User: The target is ribosomal RNA large subunit methyltransferase H from a Gracilibacteria bacterium.

Target sequence: MIKIYIFVDSYKHFENSIKEYEKRLGKDIELIKIKPSKKTDSNSIIIDETNLLKEKLKKEKAYKVVLNPNGKSFQTETFLDFVERKKLNYGNLVFCVGGAYGFDYKLLKSSIDFEMKLGDFTMPHSLALLVLLEQIYRIQMMKKGTSYHK

Starting minibinder: HKLTEAEKKAEIAVLNARLDRLQARLLQVLKEYSKADKGGKKEKIAEADQVALQKMEAYQQIADIRAQ

Folding the sequences together gives this model.
Amino acid sequence: MIKIYIFVDSYKHFENSIKEYEKRLGKDIELIKIKPSKKTDSNSIIIDETNLLKEKLKKEKAYKVVLNPNGKSFQTETFLDFVERKKLNYGNLVFCVGGAYGFDYKLLKSSIDFEMKLGDFTMPHSLALLVLLEQIYRIQMMKKGTSYHK
Amino acid sequence: HKLTEAEKKAEIAVLNARLDRLQARLLQVLKEYSKADKGGKKEKIAEADQVALQKMEAYQQIADIRAQ
């Protein structure tokens, strides 16, 4: 089971593609939207959203991955291996996508197991979610295409 | 009535080339997004959305061919 936390009010322009990916991934994923902080100061937003994520993660029995622009990137096949091994070893895998300002990663560190990046450029959080869903879909299709039994 | 292994490889190669072009377009859209004003940013977001859907279809087509 893969669960994805995303801090967003709405997907807006990505609504169609996110819904289609969610439909096709079906029971393999669960998207959990968390309402962004209503504060106006970026530091206060970061701390609020980080603390709220930490509280959500206390209830998760899973391997916990946060998207961080300074995290580790994967090639397609290494991402497949990563996801399958963590699901095997931990049963569940959780991805965390931040809002407009991201998280306080120092504060978050005690609540997570791994920091991952999607690429070498900055992107809006809804697009980051879409790219993550596309990566998960790609590896699931690779599994189906290579699922010839031993 | 089924594709040969050579035909499967040829079709998958075409789909992988399409995926490469779509990925290059996505990267270009992201560069344009970073430079755009508010209206242009919305347009680039919509374009990235369309690219994501086209990639999803290509991944599905590859999986379907491999399952034959």

All structures and binding effects discussed here are computed predictions, not measurements.

Does the binder mutation K55D reduce its hold on the target?

Advisor: No, the predicted hold is about the same, so the starting design remains the template, the best design so far. K55 forms a salt bridge with target E134. D55 sits near that like charge but pairs with target R138, which may compensate.

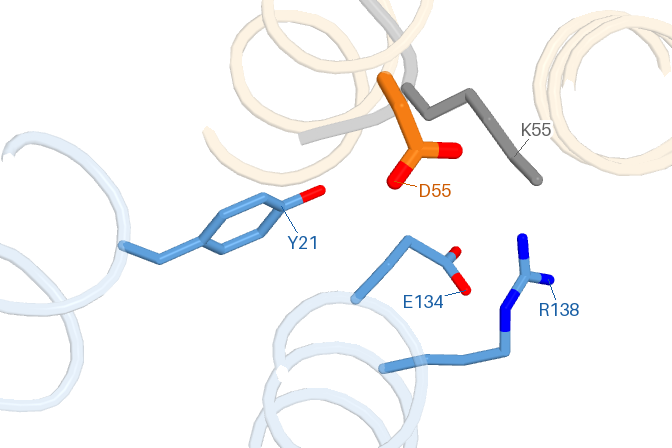
K55D is shown near target Y21, E134 and R138, with the old side chain gray, the new one orange and target residues blue. Each close-up shows one of several predicted models, with close polar atoms joined by dashes; some don't hold up in repeat predictions, and the text doesn't count them.

User: What consequence does A48V have for binding?

Advisor: Essentially none is predicted, and the template stays. Valine packs against target F14 and L127, which alanine only grazes, but binder D49 loses its contact with F14, possibly cancelling the gain.

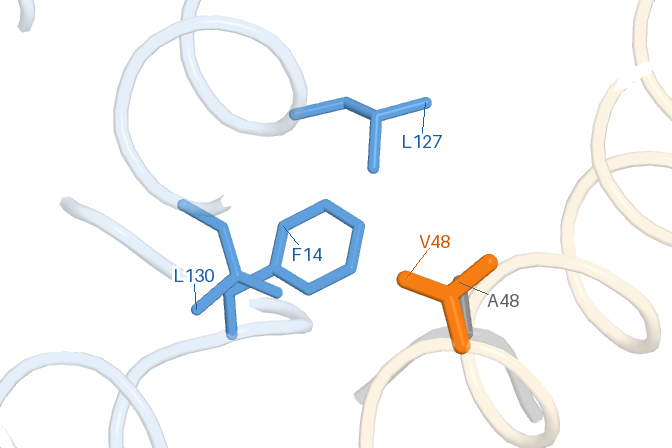
A48V is shown with target F14, L127 and L130.

User: Is the candidate with L30P and Y33S an improvement or a regression?

Advisor: A large predicted regression, so it is dropped. In the template's first helix, L30 rests against target F121 and L127, and Y33 against target P124. The candidate cannot be placed reliably. Proline may disrupt the helix and serine removes an aromatic surface, but their effects cannot be separated.

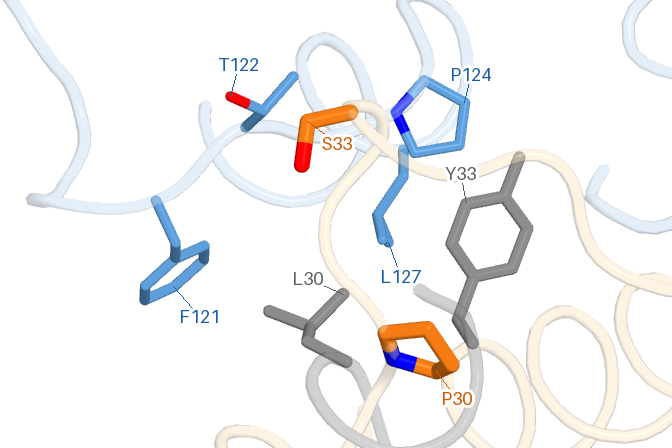
L30P and Y33S are laid onto the template's pose beside target F121, T122, P124 and L127.

User: Do I45Y and M56H loosen the hold?

Advisor: No, the modelled hold is similar, and neither is kept. On the second helix, Y45 retains isoleucine's contacts with target H13 and F14 and adds P124. H56 gives up methionine's packing on target R24 and Y137 but hydrogen-bonds to the backbone of target S17. The binder shifts, apparently trading one fit for another.

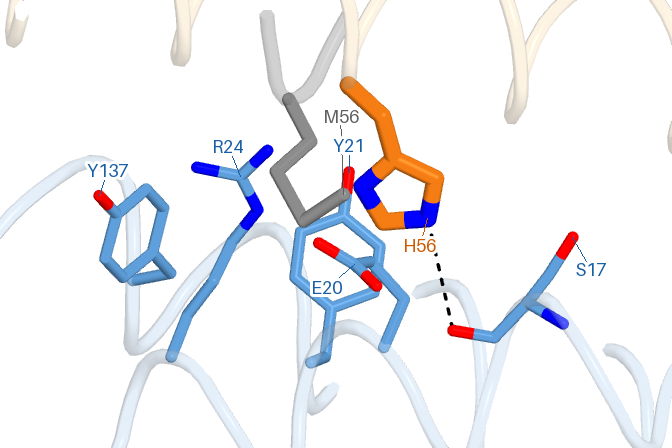
M56H is shown with target S17, E20, Y21, R24 and Y137.

User: What do L26W and D49E do to binding?

Advisor: Predicted binding becomes stronger, and this candidate becomes the template. L26 has no stable target contact, whereas the broad tryptophan ring reaches target L130, V131 and E134. E49 keeps the hydrogen bond to the backbone of target S17 but loses aspartate's contact with target F14. Newly buried nonpolar surface is a plausible cause, though neither mutation is tested alone.

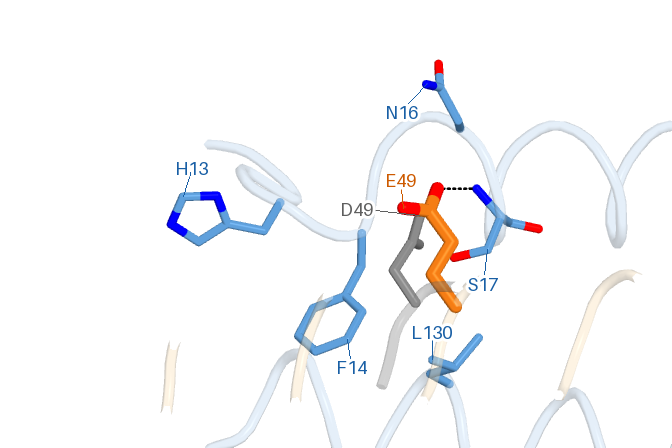
D49E is shown with target H13, F14, N16, S17 and L130.

User: Is R66K a step up or down from this template?

Advisor: Neither; it is predicted to perform on par and is not kept. Arginine only brushes target G145, while lysine lies against G145 and Y148, without evident benefit.

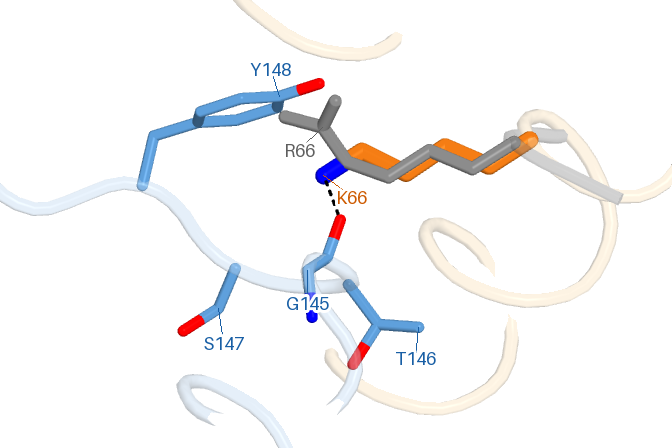
R66K is shown with target G145, T146, S147 and Y148.

User: Do E57D and Y59F weaken the hold?

Advisor: No, the predicted hold becomes firmer, and both join the template. Either acid at binder position 57 scarcely reaches target R24. F59 keeps tyrosine's packing on target Y137, R138 and M141 while losing a hydrogen bond to R138. Binder E49, A52 and L53 gain contacts with target F14, L130 and S17, respectively, so the second helix may sit better.

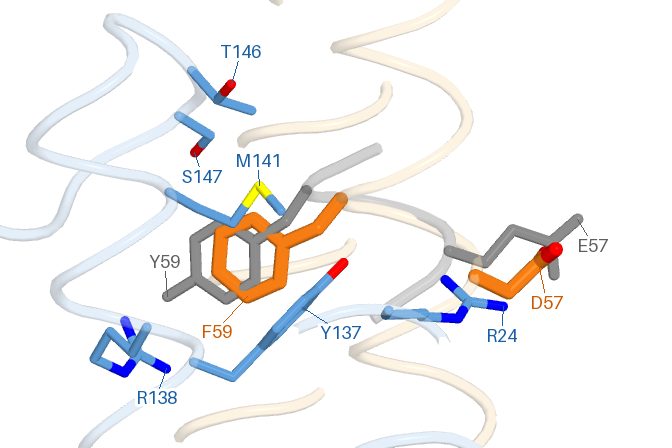
Y59F and E57D are shown with target R24, Y137, R138 and M141.

User: How do W26N and R66Y affect binding?

Advisor: Computed binding is about unchanged, and the template stays. N26 loses tryptophan's packing and only skims target V131. Y66 keeps arginine's hydrogen bond to the backbone of target G145 and adds contacts with target M141 and K144. The binder also shifts, bringing its N16 and L19 to target R138, which may help offset the loss.

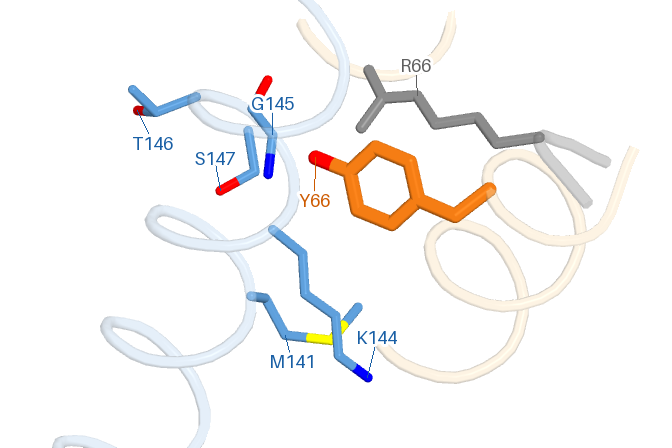
R66Y is shown with target M141, K144, G145 and T146.

User: Is W26L with F59R an improvement or a regression?

Advisor: A predicted regression, so both are discarded. L26 loses the contacts with target L130, V131 and E134. R59 keeps phenylalanine's packing partners and forms a salt bridge with target E134, but lies near the positive target R138. Lost packing, charge repulsion or both could be responsible.

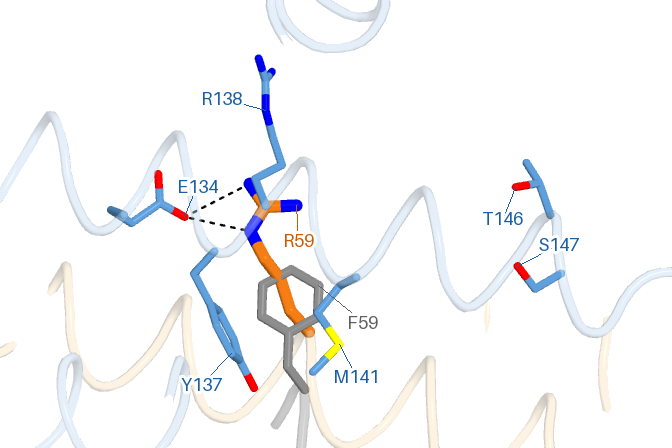
F59R is shown with target E134, Y137, R138 and M141.

User: Do E49I and A52H reduce the hold?

Advisor: Yes, the predicted hold is reduced, and the template stands. E49 lies against target F14 and hydrogen-bonds to the side chain and backbone of target S17. Isoleucine's side chain cannot make those bonds and hardly reaches the target. H52 bonds to S17 but loses alanine's contact with target L130, and binder L53 leaves target S17 and E20. Histidine may be too bulky here, though its share is unknown.

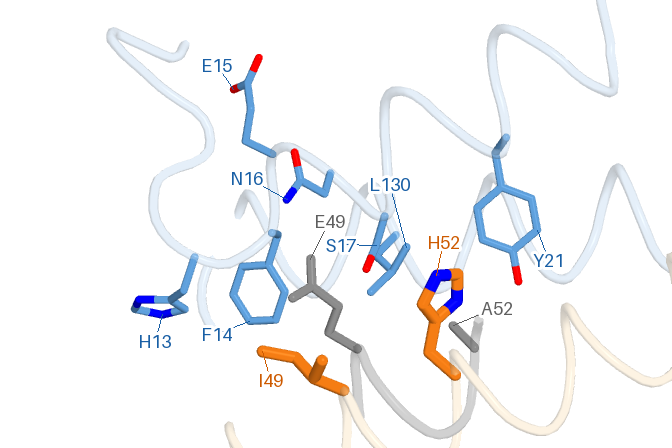
E49I and A52H are shown with target H13, F14, S17, Y21 and L130.

User: What follows from the binder mutations N16H and L27H?

Advisor: No real change in predicted binding, so neither is kept. Binder N16 touches target S147 and binder L27 grazes target F121, while neither histidine finds a lasting partner. Those original contacts therefore seem peripheral.

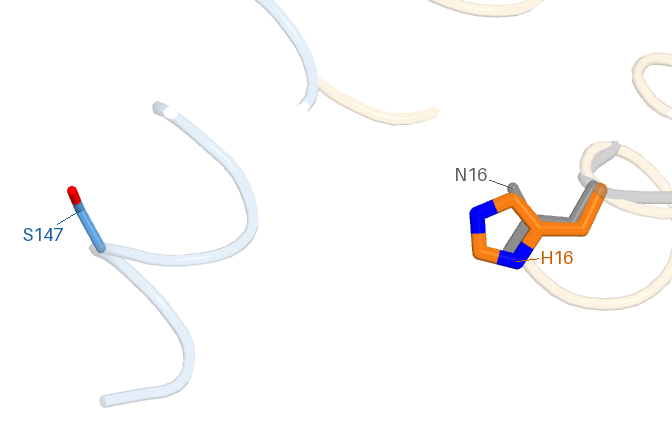
Binder N16H is shown with target S147.

User: Is K31Q better or worse than the template?

Advisor: Neither; it is modelled on par and set aside. Glutamine settles against target F121, which lysine barely reaches, while binder Y33 loses its contact with target M123.

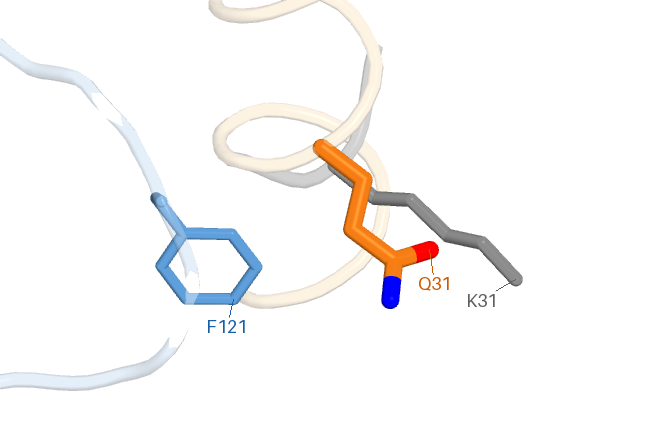
K31Q is shown with target F121.

User: Does N16Q in the binder weaken the hold?

Advisor: No, the expected hold is much the same, and the template is retained. Glutamine loses asparagine's contact with target S147, again suggesting that this contact is dispensable.

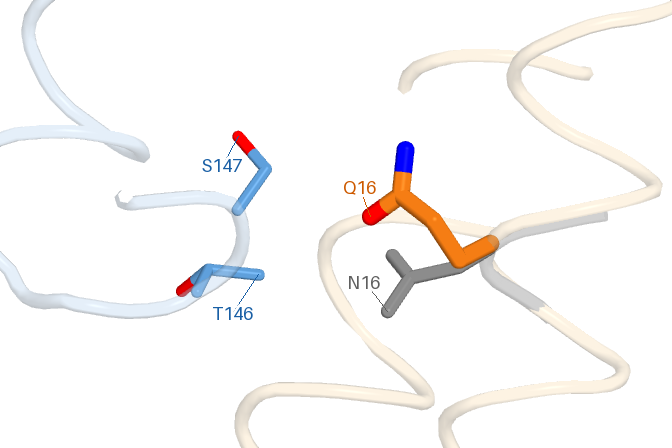
Binder N16Q is shown with target T146 and S147.

User: What consequence do K55L and R66M have?

Advisor: Predicted binding becomes far weaker, and the candidate is rejected. No reliable bound arrangement emerges. In the template, K55 pairs with target E134 and R66 hydrogen-bonds to the backbone of target G145. Earlier replacements capable of polar bonds are tolerated at each position, so making both nonpolar may be the problem, although either mutation could dominate.

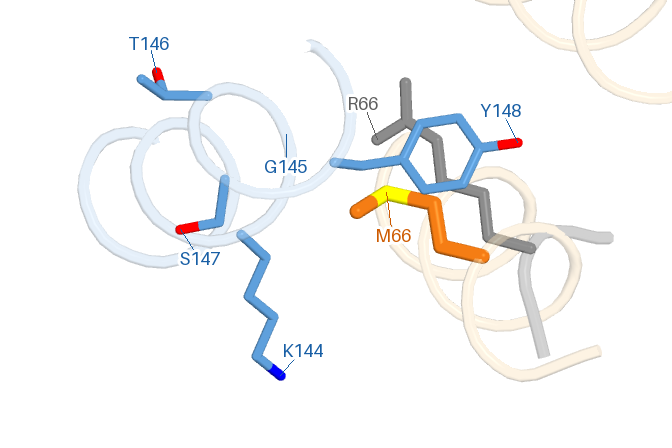
R66M is shown with target K144, G145, T146 and S147.

User: Is Y33E with F59S an improvement or a regression?

Advisor: Neither; the prediction is on par, so the template stays. E33 keeps tyrosine's contacts with target P124 and L127 but loses M123. S59 keeps target M141 but loses Y137 and R138. Binder E49 gains a hydrogen bond to the backbone of target N16, yet the contacts do not really explain why losing both rings is tolerated.

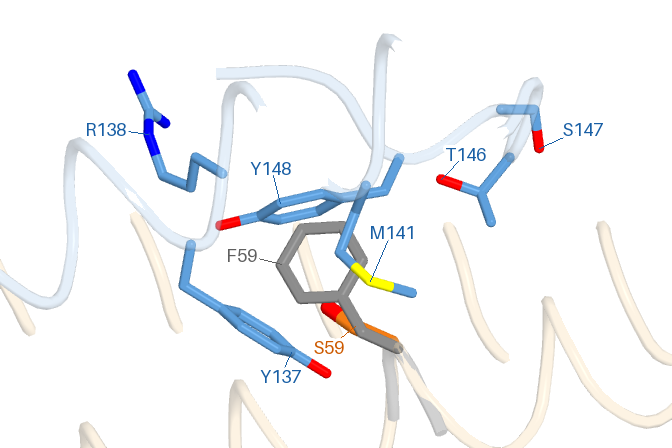
F59S is shown with target Y137, R138 and M141.

User: Does A63L reduce the hold?

Advisor: No, the predicted hold becomes firmer, and L63 enters the template. Alanine only brushes target T146, whereas leucine packs against target M141, K144 and T146. The longer nonpolar side chain probably fills space where the target's helix gives way to a loop.

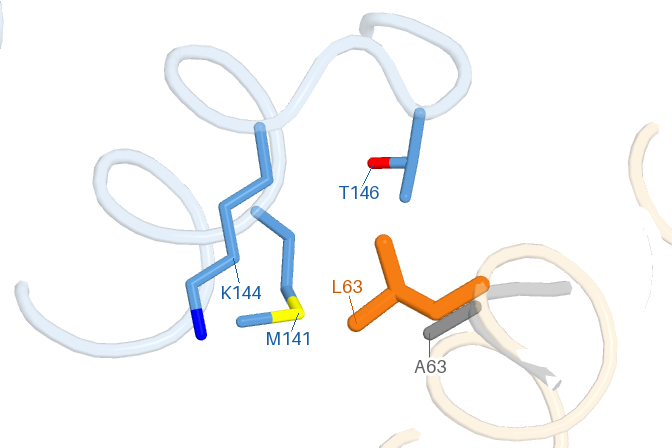
A63L is shown with target M141, K144 and T146.

User: What effect do I45L and M56L have?

Advisor: Computed binding becomes stronger, and both are carried forward. L45 still packs on target H13 and F14, and L56 on target E20, Y21, R24 and Y137. Elsewhere, binder S34 gains a hydrogen bond to the backbone of target T122, and the backbone of binder A52 bonds to target Y21, while some other contacts lapse. Leucine's shape may seat the helices better, but neither mutation can be credited alone.

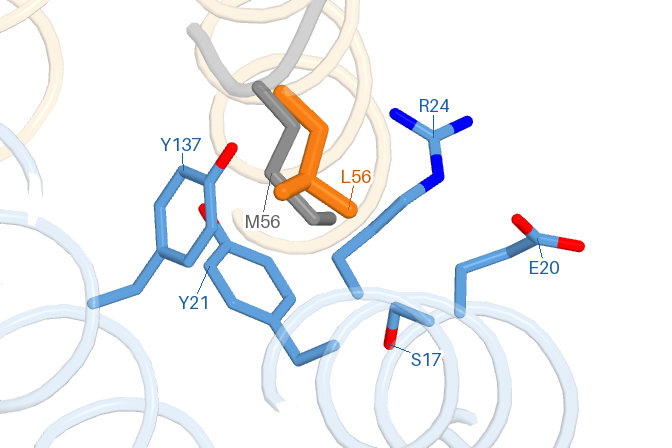
M56L is shown with target E20, Y21, R24 and Y137.

User: Is L63F an improvement or a regression?

Advisor: A predicted regression, so leucine stays. L63 packs on target M141 and T146, while phenylalanine makes no persistent contact. This spot seems to reward more reach than alanine offers without accommodating a rigid ring.

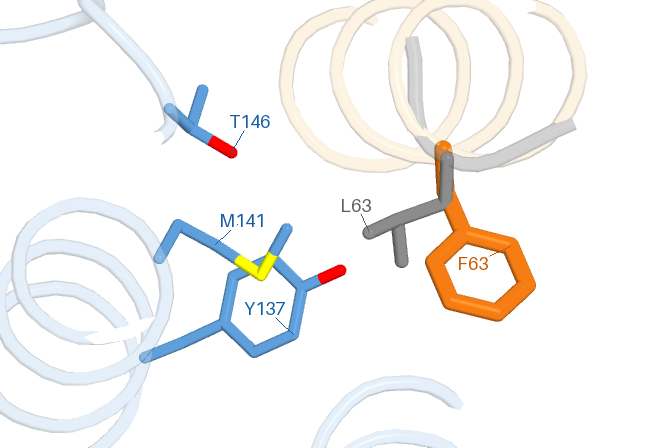
L63F is shown with target Y137, M141 and T146.

User: Which design is best overall, and what does this target want from a binder?

Advisor: The best carries L26W, I45L, D49E, M56L, E57D, Y59F and A63L. It is predicted to bind far better than the start, with a confidently modelled interface.

Final sequence: HKLTEAEKKAEIAVLNARLDRLQARWLQVLKEYSKADKGGKKEKLAEAEQVALQKLDAFQQILDIRAQ

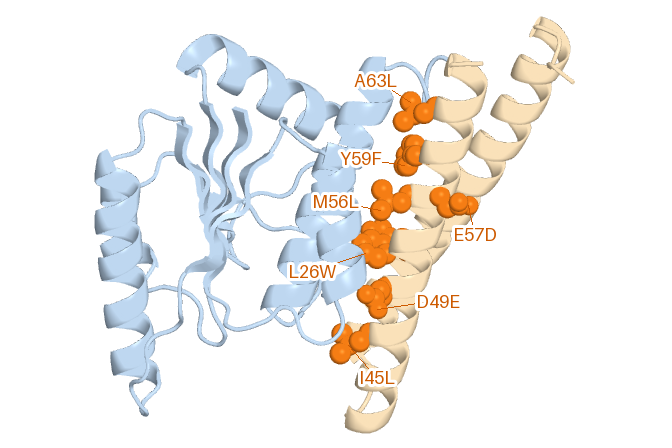
The whole final complex is shown with the target pale blue, the binder pale orange and side chains that differ from the start as orange spheres.

The predictions favor a largely nonpolar face across both binder helices. On the first, W26 covers target L130 and V131, L30 meets target F121 and L127, and Y33 lies along the target's T122 to P124 loop. On the second, they favor leucine at 45 against target H13 and F14, a small A52 and a leucine at 56 around target Y21, and F59 and L63 around target M141. Only L63's benefit is isolated, and the rings at 26, 33 and 59 are replaceable in some combinations.

The predictions also favor polar partners along that face: E49 for target S17, K55 for target E134, and a hydrogen-bonding side chain at 66 near the target backbone at K144 and G145. They disfavor phenylalanine at 63 and the pairs W26L with F59R and E49I with A52H. The largest predicted losses come from a helix proline at 30 combined with serine at 33, and from making 55 and 66 nonpolar together.